# A nanobody against Geobacillus stearothermophilus protein-arginine-phosphatase

Target sequence: MPYRILFVCTGNTCRSPMAAALLENKQLPGVEVKSAGVFAAEGSEASVHAKMVLKEKGIEAAHRSSQLKKEHIDWATHVLAMTSGHKDMIVERFPEAKDKTFTLKQFVSGTDGDIADPFGGPIEVYRAARDELETLIDRLAEKLQTEQ

Starting nanobody, numbered sequentially rather than by an antibody scheme: QVQLQESGGGLVQPGGSLRLSCAASGFTFSKHNMYWVRQAPEKGLEWVSTINYDGDFTYYKDSVKGRFTVSRDNAKNTLYLQMNSLKPEDAAQYYCAKMTHGDDFESIAERLSPYRGQGTQVTVSS

Folding the sequences together gives this model.
Amino acid sequence: MPYRILFVCTGNTCRSPMAAALLENKQLPGVEVKSAGVFAAEGSEASVHAKMVLKEKGIEAAHRSSQLKKEHIDWATHVLAMTSGHKDMIVERFPEAKDKTFTLKQFVSGTDGDIADPFGGPIEVYRAARDELETLIDRLAEKLQTEQ
Amino acid sequence: QVQLQESGGGLVQPGGSLRLSCAASGFTFSKHNMYWVRQAPEKGLEWVSTINYDGDFTYYKDSVKGRFTVSRDNAKNTLYLQMNSLKPEDAAQYYCAKMTHGDDFESIAERLSPYRGQGTQVTVSS
């Protein structure tokens, strides 16, 4: 079954682009990936530190930030938010998305938790966020493959 | 250079209304999300509301939801905050700010940057 996975954070420059790049890098058949932000500028690059920590894993992907819009919601089979606050904002803006919107941690692990914002921190904080995301994205990939 | 100038503050009785304005220059206003923050005496900066660049999504602190309305006019490079049903606890210096930091609301408030105006005072008293 085709999956269309939308990762969402605030600005679409740190966490959601890293999550999207990590899943895209797995090249899973039948899985399409996008990311957006609840309050994003259009066309911004991912943060320098986010790009650097992805490059340490051999990942270089062009990214341009996008404001979350109805067309993203309509495209997505699953909306995966970085935090519960993001989930609440998505559902307030797009009530029709309630049944397909989860936090990433809730969806893959069933446990509560948010992915901490690395912005403003040194590269080590971005590395920690990347490593946490990579673990969760590995679990997501397993989940999507067993449901095909 | 980013320049933001707030106006429209003043003295009002409880239950009254004010409309704040924020004139923006030195950046492409229509491409940037904007927010309002406030600072009451003896308190830190407090996030109030956020509006996206084209104005079709707004989000509010719970204590002002239903009473305050943020809006923008991209043709005039101006951000607005309509404040109705004002309470004594709304008294504060109000600032508009260009959103250029982080992914979380906590990051926005903690990182109120040089990208804010001088502020405009709102006083609520009988």

All structures and binding effects described here were computed, and none was measured.

## CDR1 and the middle of CDR2

The first variant made the swap N33P in the binder's CDR1, where the asparagine lay against target F39 and hydrogen-bonded to its backbone. It was predicted to bind better and became the baseline. Proline gave up the hydrogen bond but touched target F39, A40 and A41. Its rigid, nonpolar ring probably suited this hydrophobic stretch better than an amide.

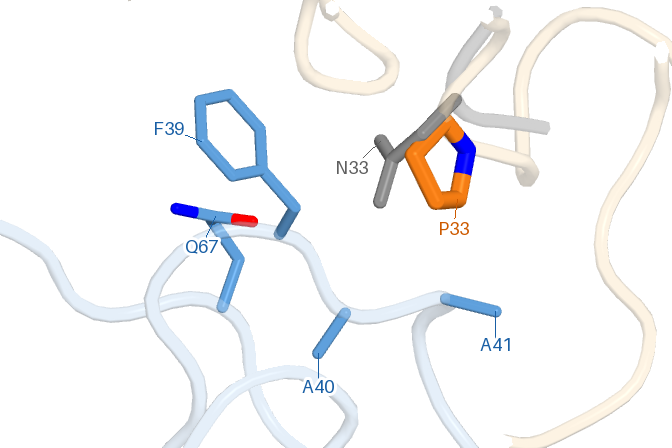
N33P beside target F39, A40, A41 and Q67, with the old side chain gray, the new one orange and target residues blue. Here and below, any dashes link polar atoms that lie close in one sampled model; the description keeps to bonds found in a majority of the models.

Next came D54E in CDR2, lengthening an aspartate that formed a salt bridge with target K69. Predicted binding improved, and the swap was kept. Glutamate retained the bridge and added a hydrogen bond to target Q67, likely thanks to its longer reach.

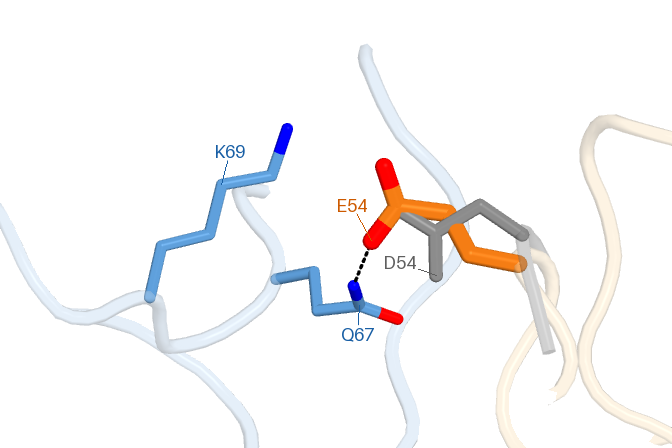
D54E beside target Q67 and K69.

Y53I replaced a tyrosine that rested against target E42 and Q67 and hydrogen-bonded to E42 and K69. This variant was predicted to bind worse and was dropped. Isoleucine still touched E42 and Q67 but, lacking a hydroxyl, lost the hydrogen bonds, a plausible cost on such a polar patch.

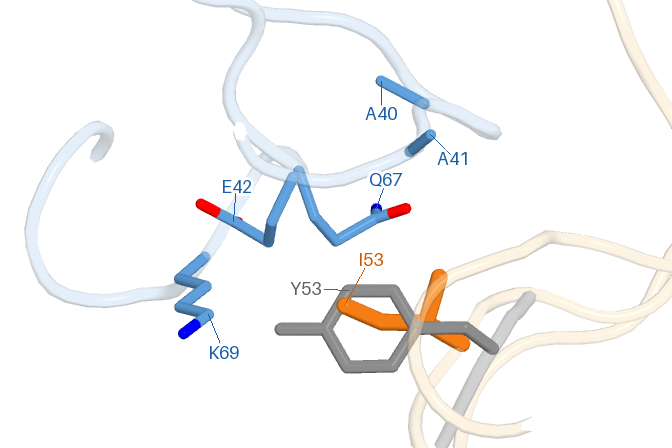
Y53I near target E42, Q67 and K69.

P33N put asparagine back in place of the proline lying along target F39, A40 and A41. Predicted binding worsened, so proline stayed. Asparagine hydrogen-bonded to target Q67 and the backbone of F39 and A40, but lost contact with A41. Polar groups must shed water to form such bonds, which may explain why they did not make up for the ring.

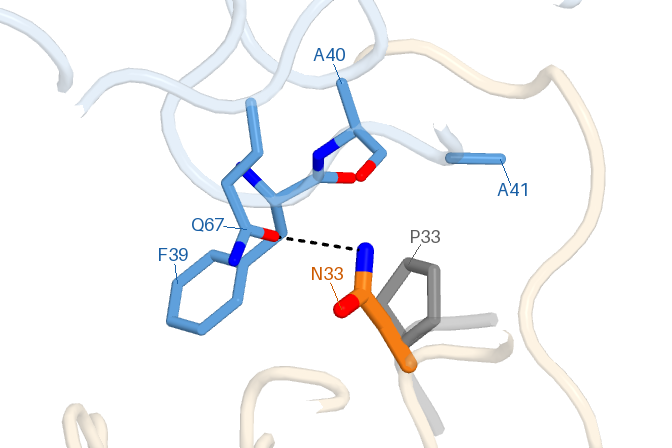
P33N beside target F39, A40, A41 and Q67.

## CDR2 and the CDR3 loop

F57W/H101G changed both loops. The binder's F57 had contacted target V38, F39, M89 and R93, while its H101 touched target T13 and F119 and hydrogen-bonded to T13. The pair was predicted to bind slightly better and was carried forward. Tryptophan kept the phenylalanine's partners and also reached target L68 and F94, whereas glycine only grazed F119. Broader hydrophobic contact may have outweighed the lost histidine interactions, though this variant could not separate the swaps.

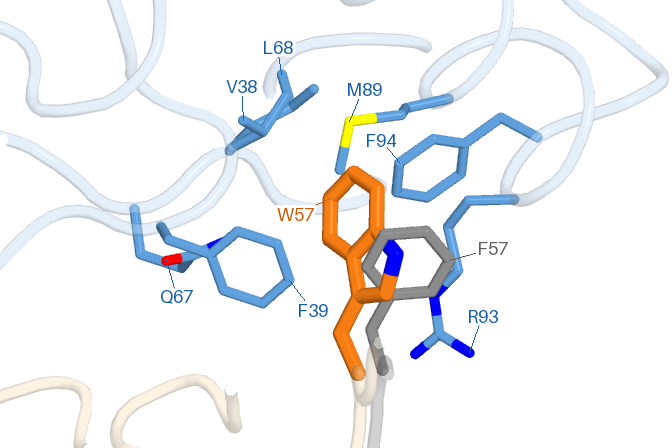
F57W among target V38, F39, L68, M89, R93 and F94.

E54W/G102V replaced the glutamate paired with target K69 and a CDR3 glycine in faint contact with target T10, D117 and F119. The result was predicted to bind worse, and neither swap was kept. Tryptophan lay against target Q67 and K69 without a salt bridge, and valine touched F119. The lost charge pair, a less flexible loop or both could have been responsible.

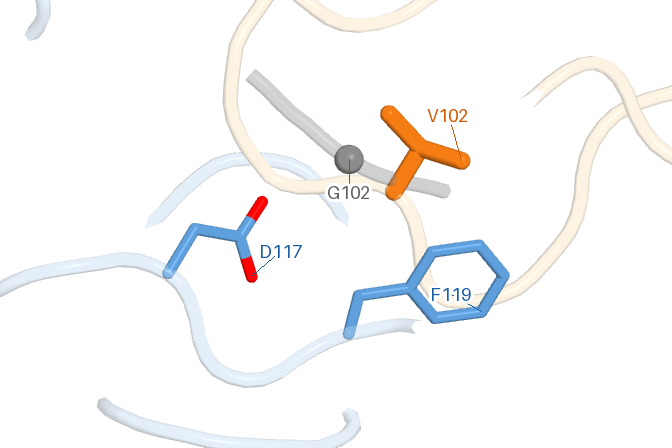
G102V beside target D117 and F119.

W57F shrank the ring that spanned target V38, F39, L68, M89, R93 and F94, leaving binder G101 in place. It was predicted to bind worse, so tryptophan remained. Phenylalanine reached only F39, M89 and R93. This comparison isolated position 57 and suggested that the larger ring helped by covering more of this mostly hydrophobic patch.

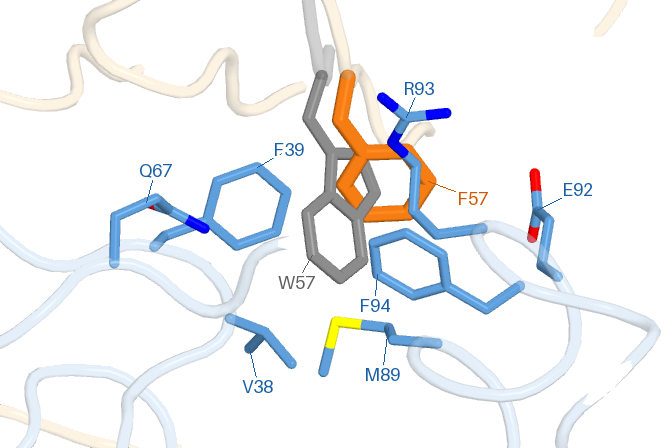
W57F among target V38, F39, M89, R93 and F94.

G102R put a long, charged side chain on the glycine that skimmed target T10, D117 and F119. Predicted binding was probably worse, and the baseline stood. Arginine gained a hydrogen bond to the backbone of target F119, so the contacts did not explain the result. A loop that needs glycine's flexibility would fit both this variant and the one containing valine, but the evidence was weak.

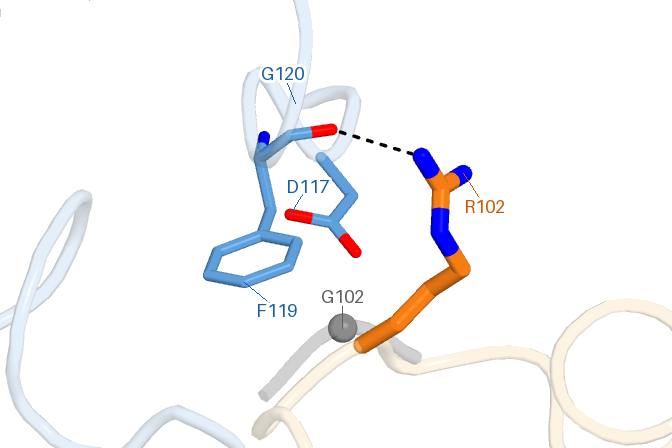
G102R beside target D117, F119 and G120.

## Around target F39 and R15

M99Y exchanged a CDR3 methionine that touched target F39. The variant was predicted to bind about as well as the baseline and was not adopted. Tyrosine contacted target T10 as well as F39, while binder E54 lost its salt bridge to target K69. Gains and losses may have cancelled.

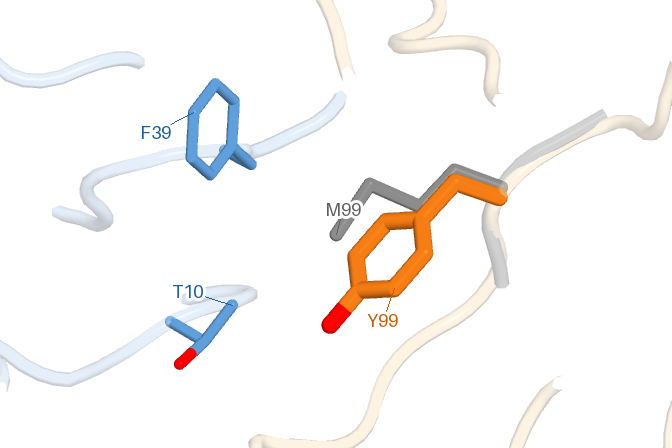
M99Y beside target T10 and F39.

T50W/D103N altered a CDR2 threonine touching target F39 and a CDR3 aspartate salt-bridged to target R15. The aspartate also hydrogen-bonded to target T10 and H86 and, through its backbone, to the like-charged D117. This variant was predicted to bind worse and was set aside. Tryptophan found no partner beyond F39. Asparagine touched target F119 and made a backbone hydrogen bond to T10, while binder D104 took over the bridge to R15. Disruption of the polar network was a plausible cause, but so was the added bulk at position 50.

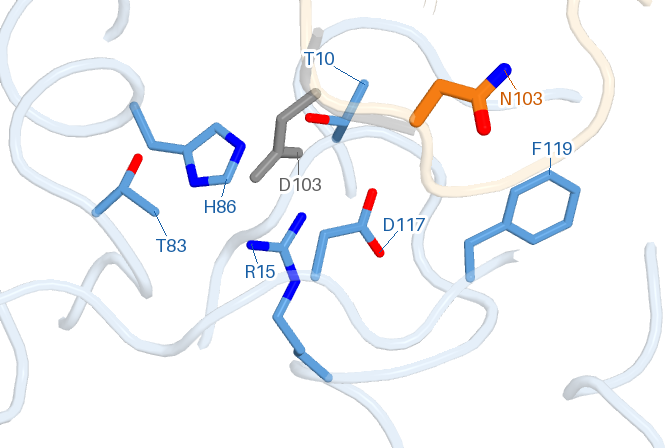
D103N among target T10, R15, H86, D117 and F119.

I51E placed a charge at a CDR2 position that hardly met target F39. Predicted binding was essentially unchanged, and isoleucine was retained. Glutamate stayed just as marginal to the interface, which probably explained why so different a side chain mattered so little.

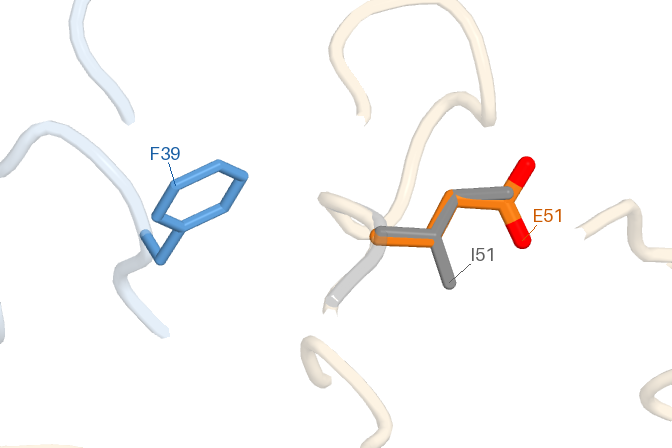
I51E near target F39.

## Along CDR2, from target E42 to R93

N52Y enlarged an asparagine that sat against target F39. The variant was predicted to bind far worse and was discarded. No reliable bound arrangement emerged, so there were no new contacts to interpret. The site may have had too little room for a tyrosine ring.

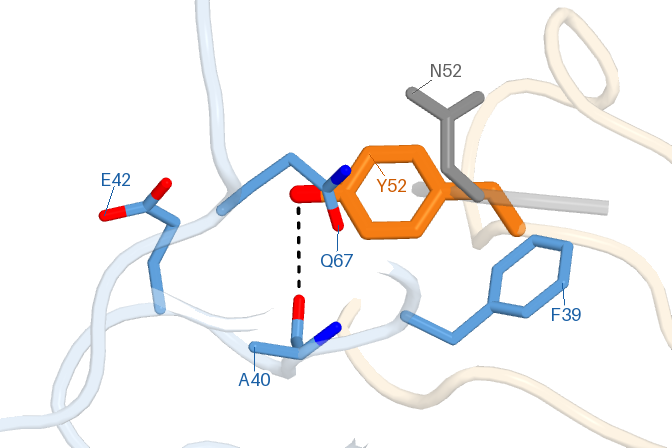
N52Y near target F39, A40, E42 and Q67.

Y53N/D56Q replaced the tyrosine hydrogen-bonded to target E42 and K69, along with an aspartate that held target R93 through a salt bridge and a backbone hydrogen bond. Predicted binding was far worse, and the baseline was kept. Asparagine only brushed target A40, E42 and Q67, and glutamine scarcely reached R93. The shorter side chain at 53 and the missing charge at 56 may both have contributed.

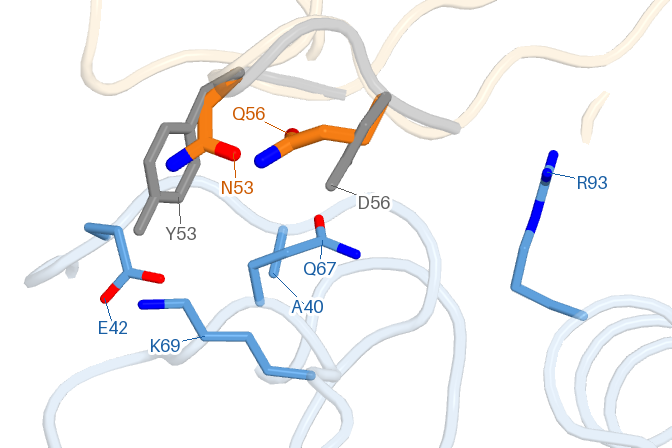
Y53N/D56Q with target A40, E42, Q67, K69 and R93.

N52V tried a small, branched residue in place of the asparagine against target F39. It was predicted to bind worse and was not kept. Valine touched target Q67 instead, and binder W57 lost contact with target F39 and M89. Together with the tyrosine result, this suggested that asparagine's shape and polarity helped CDR2 settle around F39.

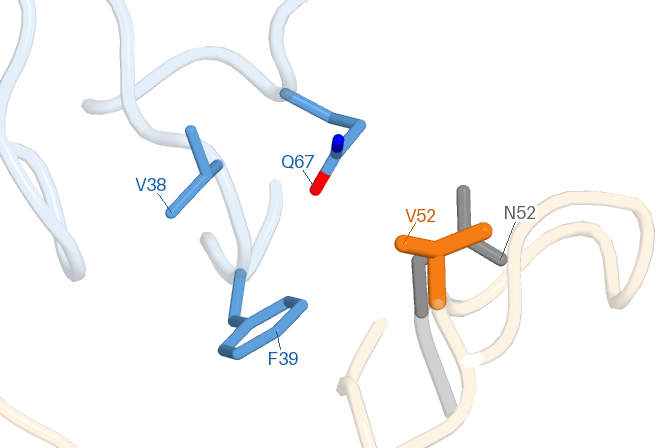
N52V near target V38, F39 and Q67.

P33N/W57F restored the starting residues in place of the proline along target F39 to A41 and the tryptophan whose reach included target L68 and F94. The combination was predicted to bind worse, leaving the baseline intact. Asparagine hydrogen-bonded to the target backbone but lost A41, and phenylalanine gained target E92 but lost L68 and F94. Reduced nonpolar contact was the likely reason, as in the separate reversions.

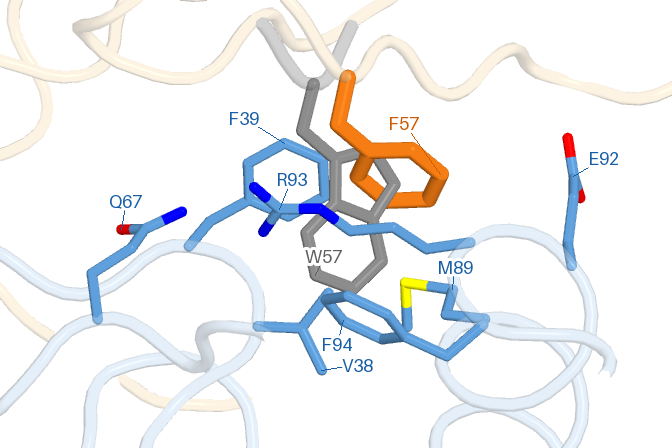
W57F among target V38, F39, M89, E92, R93 and F94.

D56E lengthened the aspartate bridged to target R93. The variant was predicted to bind about equally well, and aspartate stayed. Glutamate kept the salt bridge but not the backbone hydrogen bond, suggesting that charge mattered more here than exact length.

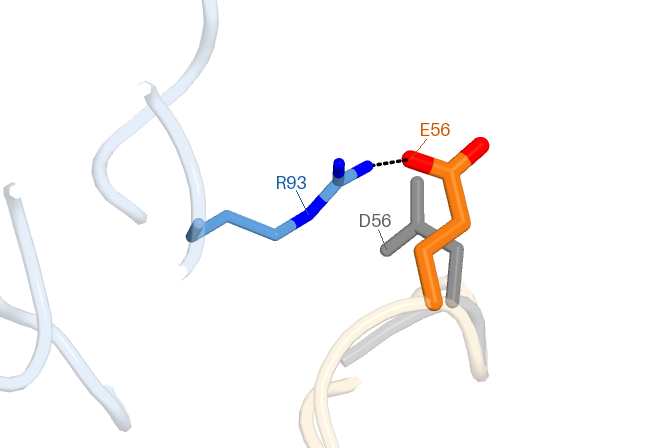
D56E beside target R93.

## CDR3 near target F119 and CDR1 near target A41

G101Y added an aromatic ring where glycine had made only glancing contact with target F119. Predicted binding hardly moved, so glycine was retained. Tyrosine leaned on F119, but binder D103 lost its hydrogen bonds to target T10, H86 and D117. The new contact may have been offset by this disturbance further along the loop.

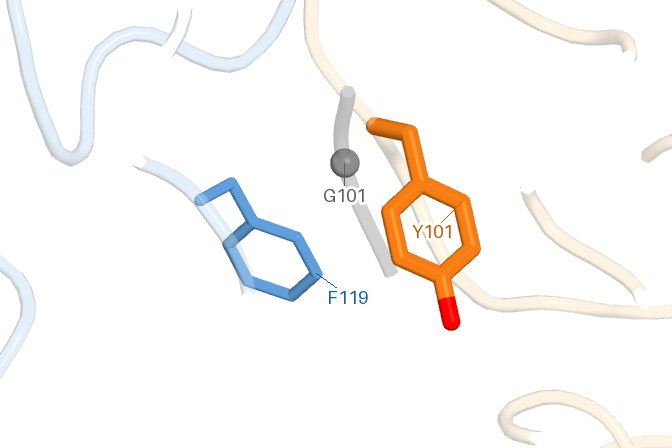
G101Y beside target F119.

P33N again replaced the proline against target F39, A40 and A41, now with binder W57 and G101 present. It was predicted to bind far worse, and proline was kept. Asparagine touched F39 and bonded to its backbone, but binder K31 and H32 lost their contacts with target E42 and A41, respectively. Proline probably helped hold this stretch of CDR1 in place. The contacts did not explain why the penalty was larger than for P33N/W57F.

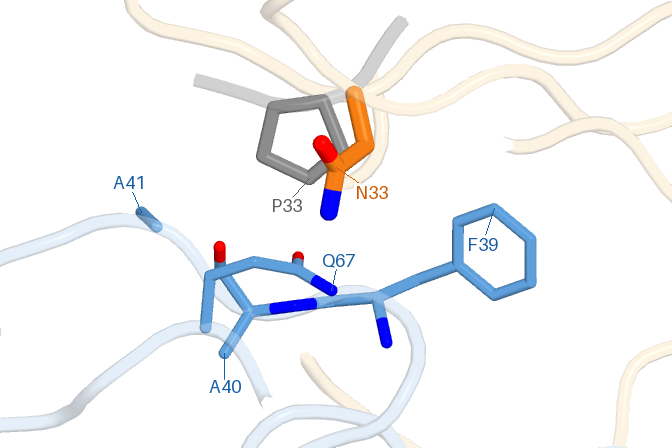
P33N beside target F39, A40, A41 and Q67.

## The whole interface

The best design carried N33P/D54E/F57W/H101G. It was predicted to bind far better than the starting nanobody, and its interface was modelled with confidence.

Its sequence: QVQLQESGGGLVQPGGSLRLSCAASGFTFSKHPMYWVRQAPEKGLEWVSTINYEGDWTYYKDSVKGRFTVSRDNAKNTLYLQMNSLKPEDAAQYYCAKMTGGDDFESIAERLSPYRGQGTQVTVSS

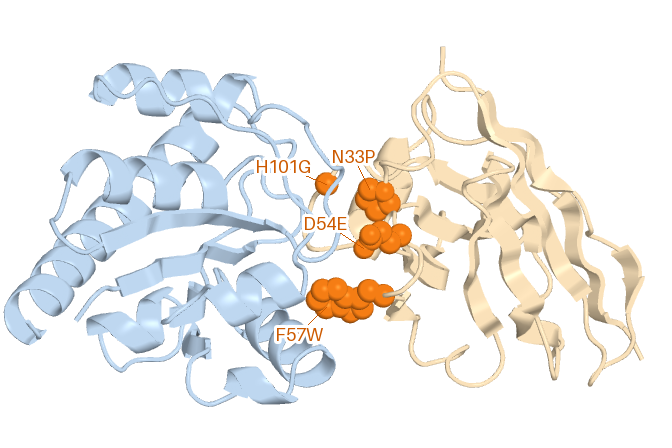
The final complex, with the target pale blue, the binder pale orange and the side chains that differ from the start as orange spheres.

The predictions favored a binder that surrounded target F39 with closely fitting side chains. The clearest preferences were proline at binder position 33, along target F39 to A41, and tryptophan at 57, extending to target L68 and F94. Position 52 did best with its compact, polar asparagine.

Around that center, the predictions favored matched polar partners: tyrosine at 53 for target E42 and K69, and glutamate at 54 for K69. Acidic residues at 56, facing target R93, and at 103, facing target R15, also appeared useful, although their charges were removed only alongside other swaps. Positions 51, 99 and 101 tolerated the single swaps tried without a predicted gain.

The changes to avoid, by these predictions, were asparagine at 33, phenylalanine at 57, a bulky or branched residue at 52, loss of the tyrosine at 53 and, less certainly, replacement of glycine at 102.